# Review of an antibody Fv designed against the anti-sigma F factor antagonist

The starting design was an antibody Fv seated across a largely helical face of the anti-sigma F factor antagonist from Bacillota. All structures and binding outcomes here were computed, not measured.

Target: MNLDFKSDKDKLYVKIEGELDLSVATSFRATLEEKIDVNQARHLILDFSQVSFIDSSGLGVILGRYKRLKEIGGTVQIIGVNEQIEKILELSGLSRIMDIRKQADKVFRGTSY

Starting design, numbered sequentially along each chain: VH: QVQLQESGPGLVKPSETLSLTCTVSGFSVSDATWHWVRQAPGKGLEWLGVIFDPEFALYNTPFTSRLTISVDTSKNQFSLKLSSVTAADTAVYYCARRDDDGTYHWGQGTLVTVSS VL: EIVLTQSPDFQSVTPKEKVTITCRASQSLRKALHWYQQKPDQSPKLLIKHASELESGIPSRFSGSGSGTDFTLTINSLEAEDAATYYCQQALILPLTFGQGTKLEIK

Predicted structure:
Amino acid sequence: MNLDFKSDKDKLYVKIEGELDLSVATSFRATLEEKIDVNQARHLILDFSQVSFIDSSGLGVILGRYKRLKEIGGTVQIIGVNEQIEKILELSGLSRIMDIRKQADKVFRGTSY
Amino acid sequence: QVQLQESGPGLVKPSETLSLTCTVSGFSVSDATWHWVRQAPGKGLEWLGVIFDPEFALYNTPFTSRLTISVDTSKNQFSLKLSSVTAADTAVYYCARRDDDGTYHWGQGTLVTVSS
Amino acid sequence: EIVLTQSPDFQSVTPKEKVTITCRASQSLRKALHWYQQKPDQSPKLLIKHASELESGIPSRFSGSGSGTDFTLTINSLEAEDAATYYCQQALILPLTFGQGTKLEIK
Repeated sequence: MNLDFKSDKDKLYVKIEGELDLSVATSFRATLEEKIDVNQARHLILDFSQVSFIDSSGLGVILGRYKRLKEIGGTVQIIGVNEQIEKILELSGLSRIMDIRKQADKVFRGTSY
Repeated sequence: QVQLQESGPGLVKPSETLSLTCTVSGFSVSDATWHWVRQAPGKGLEWLGVIFDPEFALYNTPFTSRLTISVDTSKNQFSLKLSSVTAADTAVYYCARRDDDGTYHWGQGTLVTVSS
Repeated sequence: EIVLTQSPDFQSVTPKEKVTITCRASQSLRKALHWYQQKPDQSPKLLIKHASELESGIPSRFSGSGSGTDFTLTINSLEAEDAATYYCQQALILPLTFGQGTKLEIK
């Protein structure tokens, strides 16, 4: 699992590559918590365009960040999902509480951090 | 260590509402999800639902019309209400917490008997 | 929903023998499967997480293997205290589902 971050004011963009499962859940959570704190983010945008798999442990990490940010009036958005991932997210109920889109944001193209 | 304790009436009459409370100690609720699971006598485990926050719960399909799970953060408790019970709802009811690493922390369970 | 089918439903076993229990899923779980032990009048106890990761404090005679749709729990020298019911549980999607259970008894 690889993560790439971009910050824009109170928005934190996270590009995720690989699998979001039990094997990475603890490190994924810890890294997101750190970056949200350091950037004082209120809005988390998760780019799933290179996510190949997600299980209920990965979903739990995302829901935990949703709960944390909701308490301060923030949001979580998921972008760049493929059809398989979109179905998983719909069946798990995430589309009822956060915005999920197939189109990815262009934030990561040609930008230096 | 997380400690979970179920409490509530052990006997409920048919057609009434089964109500249970799970008291949580020794843990912050921010990084976990809260579940209810039951087990009818001599049967397997049946997942009932999960609550993520006061405004977001998911229920197993057979229970969507009868089950409510709620949380009271001021008392560090979460609760189950199952309406219109029948003898088929007789079971040991477990509350459980799931951590990000997939680990479940189970309560001791409480037997609820539905009988006239 | 994902259906998990365990085999066998029941097995009577002799101490020190090797025991295998299988769990078959109706669709691929990759490695998102856990194994639990439940003794009479007790809550379930986690043995194996993520198909093959032994939970802390669980004896090394327990092991798990498999991925996709076919998973195996192995007890590699049965002890009397291992008499219990064993459940597999899928961790891929909600609702979380369990196998029907495998009861082991000591001869």

Heavy-chain Phe52 and Phe56 lay against target Leu63, while heavy-chain Asp53 and Glu55 formed salt bridges with target Lys70. In CDR-H3, Arg98 hydrogen-bonded to target Ser56 and Ser57, and Asp100 paired with target Arg29. Light-chain Arg30 paired with target Glu19, and light-chain His50 rested on target Leu22.

## 1. Heavy-chain aspartate 101 to threonine

Applied to the starting baseline, this change was predicted to disfavor binding. Asp101, in CDR-H3, had only grazed target Leu22 and Thr26, yet the mutant could not be placed confidently. Those faint contacts did not explain the loss.

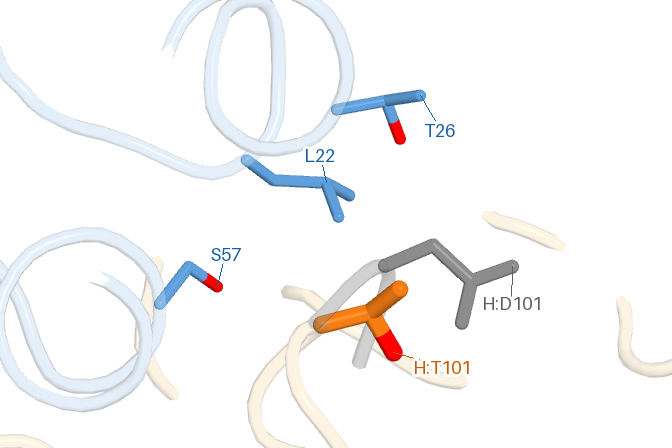
Heavy-chain aspartate 101 (gray) to threonine (orange), with target Leu22, Thr26 and Ser57 (blue). Here and below, any dashes link polar atoms that lie close in one sampled model; the text follows the consensus of the predictions, so the two can differ.

## 2. Heavy-chain aspartate 31 to leucine

With leucine here, the baseline was far outperformed as a predicted binder. Asp31, in CDR-H1, had no steady partner, whereas leucine packed against target Glu71. Removing a negative charge near that glutamate probably helped.

The pose also shifted. Heavy-chain Ser30 gained a hydrogen bond to target Glu71, and heavy-chain Phe52 reached target Gly93 and Ile97, while heavy-chain Arg98 and light-chain Ala91 lost hydrogen bonds to target Ser56. This mutant became the baseline.

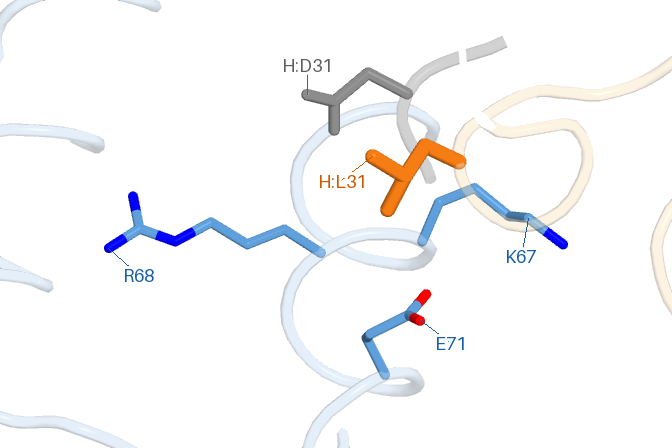
Heavy-chain aspartate 31 to leucine, with the old binder laid onto the new pose beside target Lys67, Arg68 and Glu71.

## 3. Heavy-chain leucine 31 to phenylalanine

Frankly, this mutant looked like a large step backward in predicted binding. The ring kept leucine's contact with target Glu71 and added target Arg68, but heavy-chain Ser30 lost its hydrogen bond to that glutamate. The extra bulk may have displaced its neighbor.

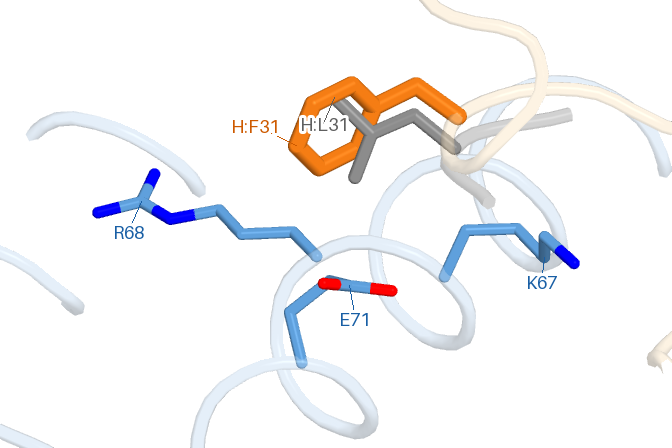
Heavy-chain leucine 31 to phenylalanine, with target Lys67, Arg68 and Glu71.

## 4. Light-chain arginine 30 to phenylalanine

The affinity prediction for this change was a steep decline from the baseline. Arg30, in CDR-L1, had formed a salt bridge with target Glu19 and leaned on target Phe53. The mutant had no reliable pose, suggesting that an aromatic ring could not replace the charge pair.

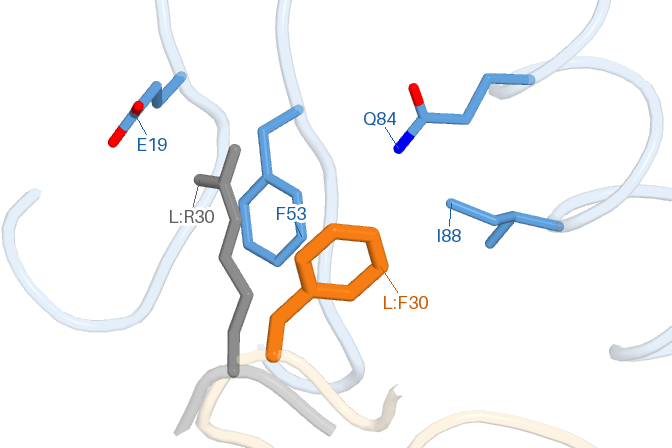
Light-chain arginine 30 to phenylalanine, with target Glu19, Phe53, Gln84 and Ile88.

## 5. Heavy-chain aspartate 99 to phenylalanine

With this change, predicted affinity fell sharply. Asp99 had merely brushed target Gly60, so its contacts did not account for the mutant's lack of a confident placement. A large ring might have altered the shape of CDR-H3.

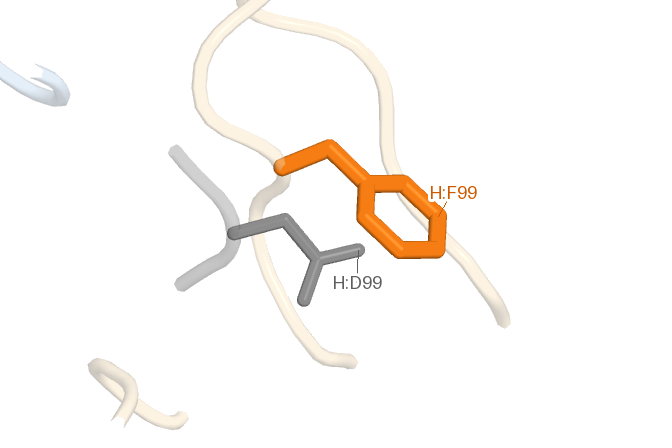
Heavy-chain aspartate 99 to phenylalanine, with no target residue near enough to draw.

## 6. Heavy-chain aspartate 100 to threonine

Applied to the baseline, threonine strongly disfavored modelled binding. Asp100 had formed salt bridges with both Arg29 and Arg65 of the target, and no dependable pose emerged without it. A neutral hydroxyl was probably a poor substitute for a carboxylate facing two positive charges.

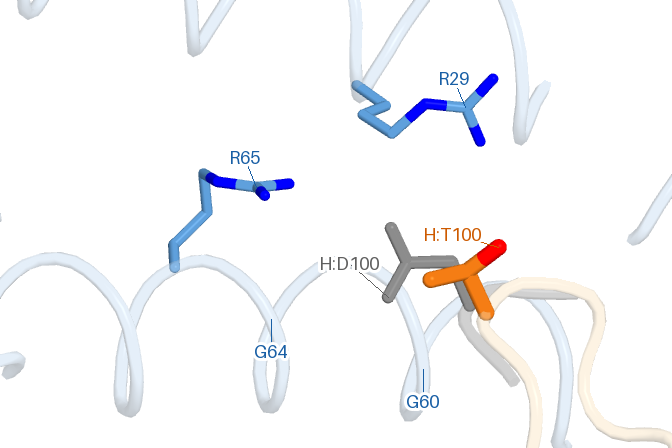
Heavy-chain aspartate 100 to threonine, with target Arg29, Gly60, Gly64 and Arg65.

## 7. Heavy-chain glycine 102 to alanine

Against this mutant, the baseline remained the better predicted binder. Gly102, in CDR-H3, had skimmed target Ser56 and Ser57, and alanine packed against the former. The added contact brought no benefit, perhaps because the loop needed glycine's small size or backbone freedom.

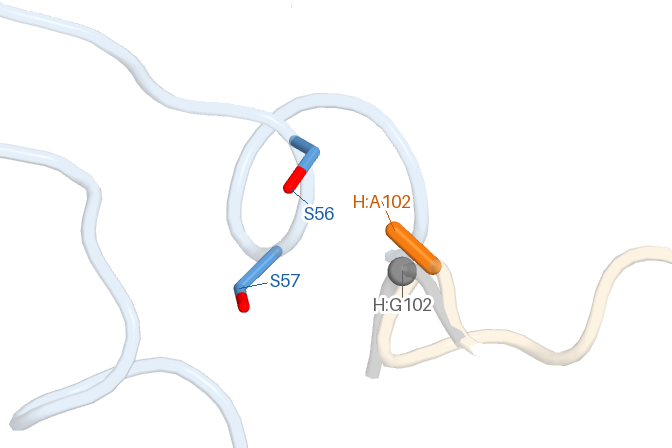
Heavy-chain glycine 102 to alanine, with target Ser56 and Ser57.

## 8. Light-chain histidine 50 to methionine

This mutant looked like a major setback for computed binding. His50, in CDR-L2, had rested on target Leu22, while methionine left the complex without a trustworthy pose. The flat, polar ring may have fitted in a way that a flexible hydrophobic chain could not.

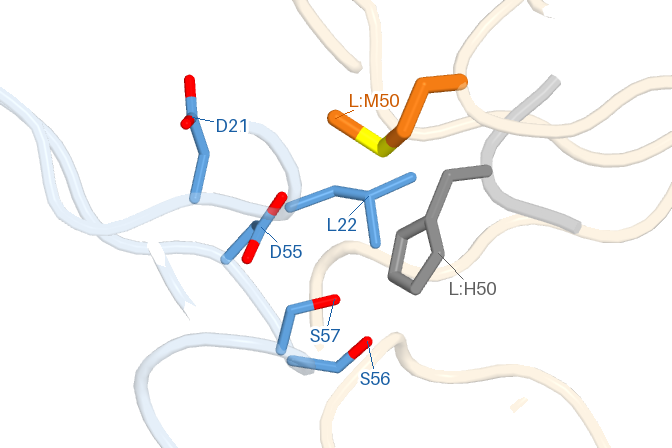
Light-chain histidine 50 to methionine, with target Asp21, Leu22, Asp55, Ser56 and Ser57.

## 9. Heavy-chain arginine 98 to isoleucine

The verdict on predicted affinity was a decline from the baseline. Arg98 had hydrogen-bonded to the backbone of target Ser56 and lain against target Leu63, but isoleucine held no steady contact. The shorter, branched side chain probably lacked the reach. Light-chain Ala91 regained hydrogen bonds to target Ser56, and light-chain Leu92 met target Asp55, without making up the loss.

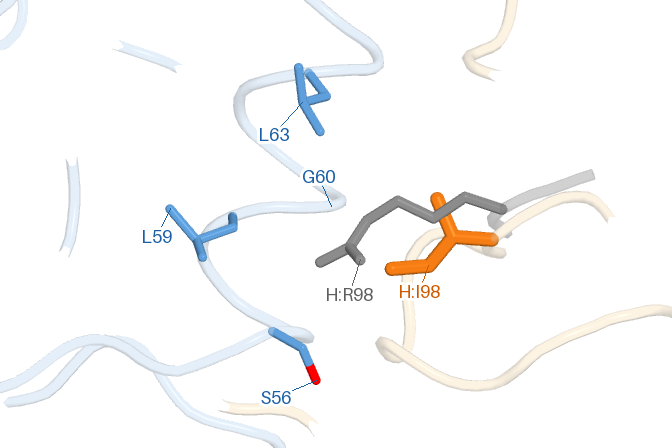
Heavy-chain arginine 98 to isoleucine, with target Ser56, Leu59, Gly60 and Leu63.

## 10. Heavy-chain arginine 98 to phenylalanine

With phenylalanine here, predicted affinity rose. The ring gave up arginine's hydrogen bond but covered target Ser56, Gly60 and Leu63, and the backbone of heavy-chain Gly102 gained a hydrogen bond to that serine. Glycine leaves an open patch on a helix, which plausibly suited a broad ring better than it had suited isoleucine. The change was carried forward.

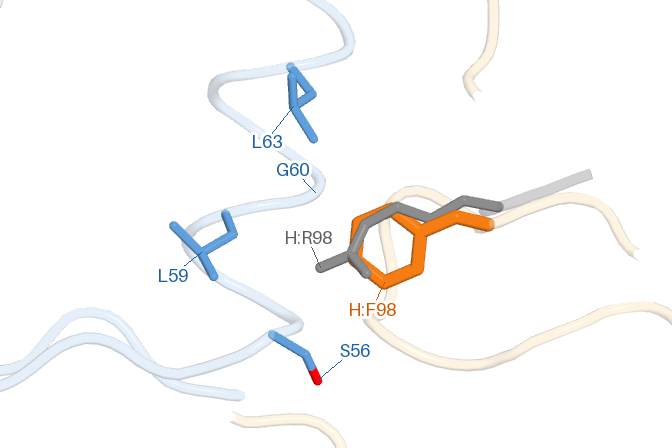
Heavy-chain arginine 98 to phenylalanine, with target Ser56, Leu59, Gly60 and Leu63.

## 11. Heavy-chain aspartate 101 to asparagine

Applied to the baseline, this change was neutral for predicted binding. Aspartate had lightly touched target Leu22 and Ser57, whereas asparagine hydrogen-bonded to target Arg29. Heavy-chain Asp100 gained a backbone hydrogen bond to that arginine but also came near the like charge of target Glu33. These effects may have cancelled, and aspartate was kept.

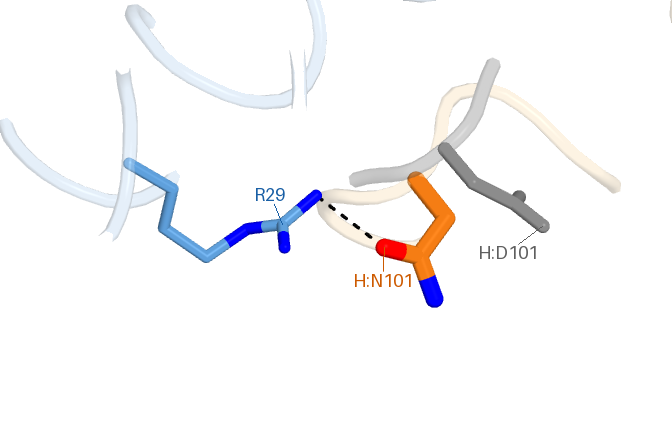
Heavy-chain aspartate 101 to asparagine, with target Arg29.

## 12. Heavy-chain phenylalanine 52 to leucine

When leucine went in, the baseline was roughly matched as a predicted binder. This CDR-H2 position lost target Leu63 but kept target Gly93 and Ile97 and its backbone hydrogen bond to target Lys67. Heavy-chain Asp53 also reached Ile97. A smaller hydrophobic residue apparently sufficed, although the baseline retained phenylalanine.

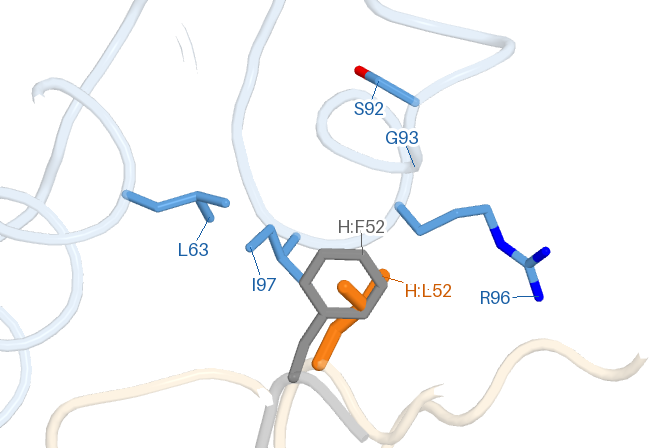
Heavy-chain phenylalanine 52 to leucine, with target Leu63, Ser92, Gly93, Arg96 and Ile97.

## 13. Heavy-chain leucine 58 to isoleucine

Honestly, this mutant looked like a wash in the predictions. Both isomers made only glancing contact from CDR-H2 with target Gly93 and Arg96, so moving the branch point probably mattered little. Leucine stayed.

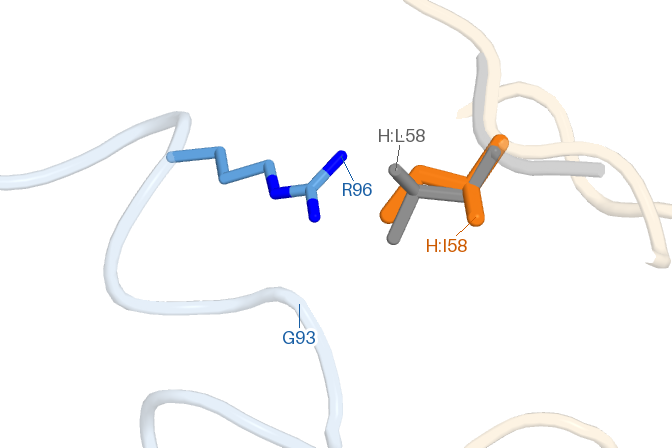
Heavy-chain leucine 58 to isoleucine, with target Gly93 and Arg96.

## 14. Heavy-chain serine 30 to aspartate

The computed affinity showed a large decline from the baseline. Serine's hydrogen bond to target Glu71 gave way to two negative charges close together, making repulsion the likely cause. Heavy-chain Leu31 also lost that glutamate, and light-chain Glu53 lost target Leu22, although light-chain Ile93 picked up target Ile88.

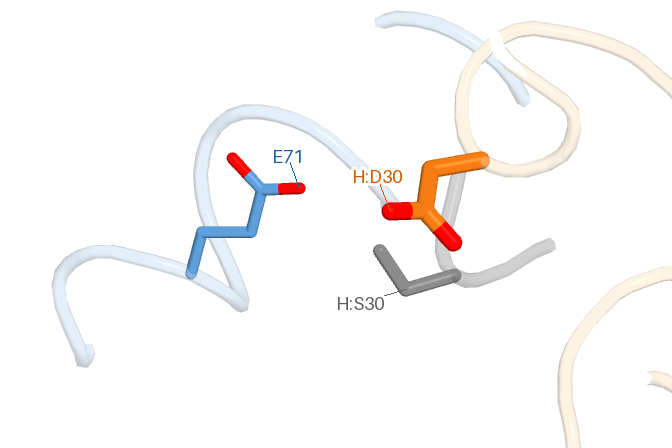
Heavy-chain serine 30 to aspartate, with target Glu71.

## 15. Heavy-chain phenylalanine 56 to threonine

With this change, modelled affinity rose. Phe56, in CDR-H2, had lain against target Arg96 and Ile97. Threonine kept the isoleucine contact, while heavy-chain Leu58 took over packing against the arginine. The smaller residue may have let the loop settle more comfortably. This mutant became the baseline.

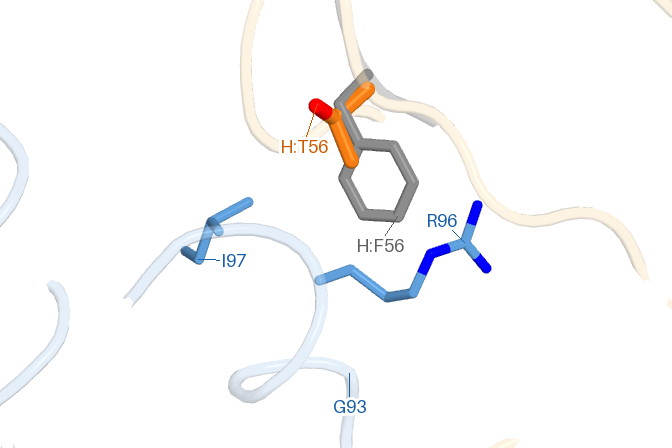
Heavy-chain phenylalanine 56 to threonine, with target Gly93, Arg96 and Ile97.

## 16. Heavy-chain phenylalanine 98 to lysine

Applied to the baseline, lysine was predicted to disfavor binding heavily. It still reached target Leu63 and hydrogen-bonded to target Ser56, as did the backbone of light-chain Ala91. However, the ring's packing over target Ser56 and Gly60 was gone, and polar contacts apparently could not replace it.

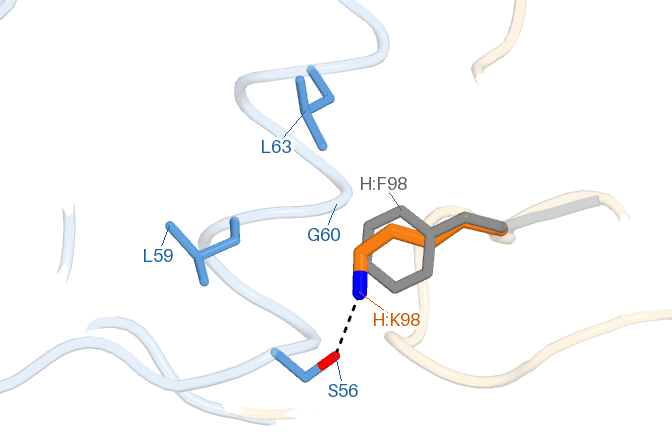
Heavy-chain phenylalanine 98 to lysine, with target Ser56, Leu59, Gly60 and Leu63.

## The final design and what the target favored

Mutant 15 was the best overall, with a confidently modelled interface and far better predicted binding than the start. It carried three heavy-chain changes: aspartate 31 to leucine, arginine 98 to phenylalanine and phenylalanine 56 to threonine.

Final design: VH: QVQLQESGPGLVKPSETLSLTCTVSGFSVSLATWHWVRQAPGKGLEWLGVIFDPETALYNTPFTSRLTISVDTSKNQFSLKLSSVTAADTAVYYCARFDDDGTYHWGQGTLVTVSS VL: EIVLTQSPDFQSVTPKEKVTITCRASQSLRKALHWYQQKPDQSPKLLIKHASELESGIPSRFSGSGSGTDFTLTINSLEAEDAATYYCQQALILPLTFGQGTKLEIK

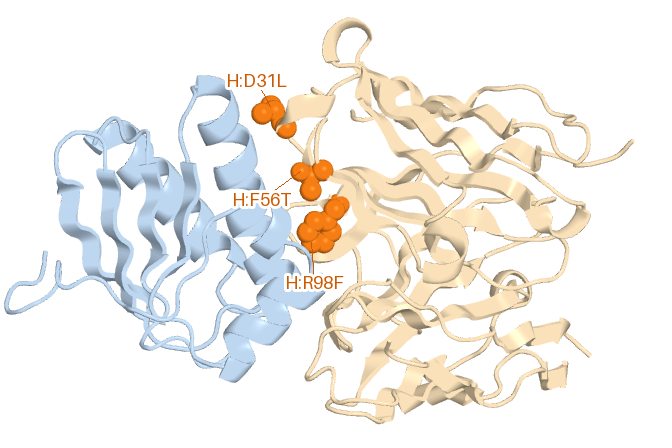
The final complex, with the target pale blue, the binder pale orange and side chains that differ from the start as orange spheres.

The predictions favored an aromatic ring at heavy-chain 98, covering target Ser56, Gly60 and Leu63. Beside target Glu71, they preferred a hydrogen-bonding serine at heavy-chain 30 and a medium-sized hydrophobic leucine at 31. Near target Ile97, threonine was preferred to phenylalanine at heavy-chain 56, while heavy-chain 52 accepted leucine or phenylalanine.

They also favored keeping heavy-chain Asp100 against target Arg29 and Arg65, light-chain Arg30 against target Glu19, and light-chain His50 on target Leu22. The salt bridges from heavy-chain Asp53 and Glu55 to target Lys70 persisted, though no mutant tested them.

The predictions argued against acidic residues near target Glu71, phenylalanine at heavy-chain 31, and isoleucine or lysine at heavy-chain 98. They also urged caution where CDR-H3 made little contact: asparagine was tolerated at heavy-chain 101, but threonine there, phenylalanine at 99 and alanine at 102 all weakened predicted binding.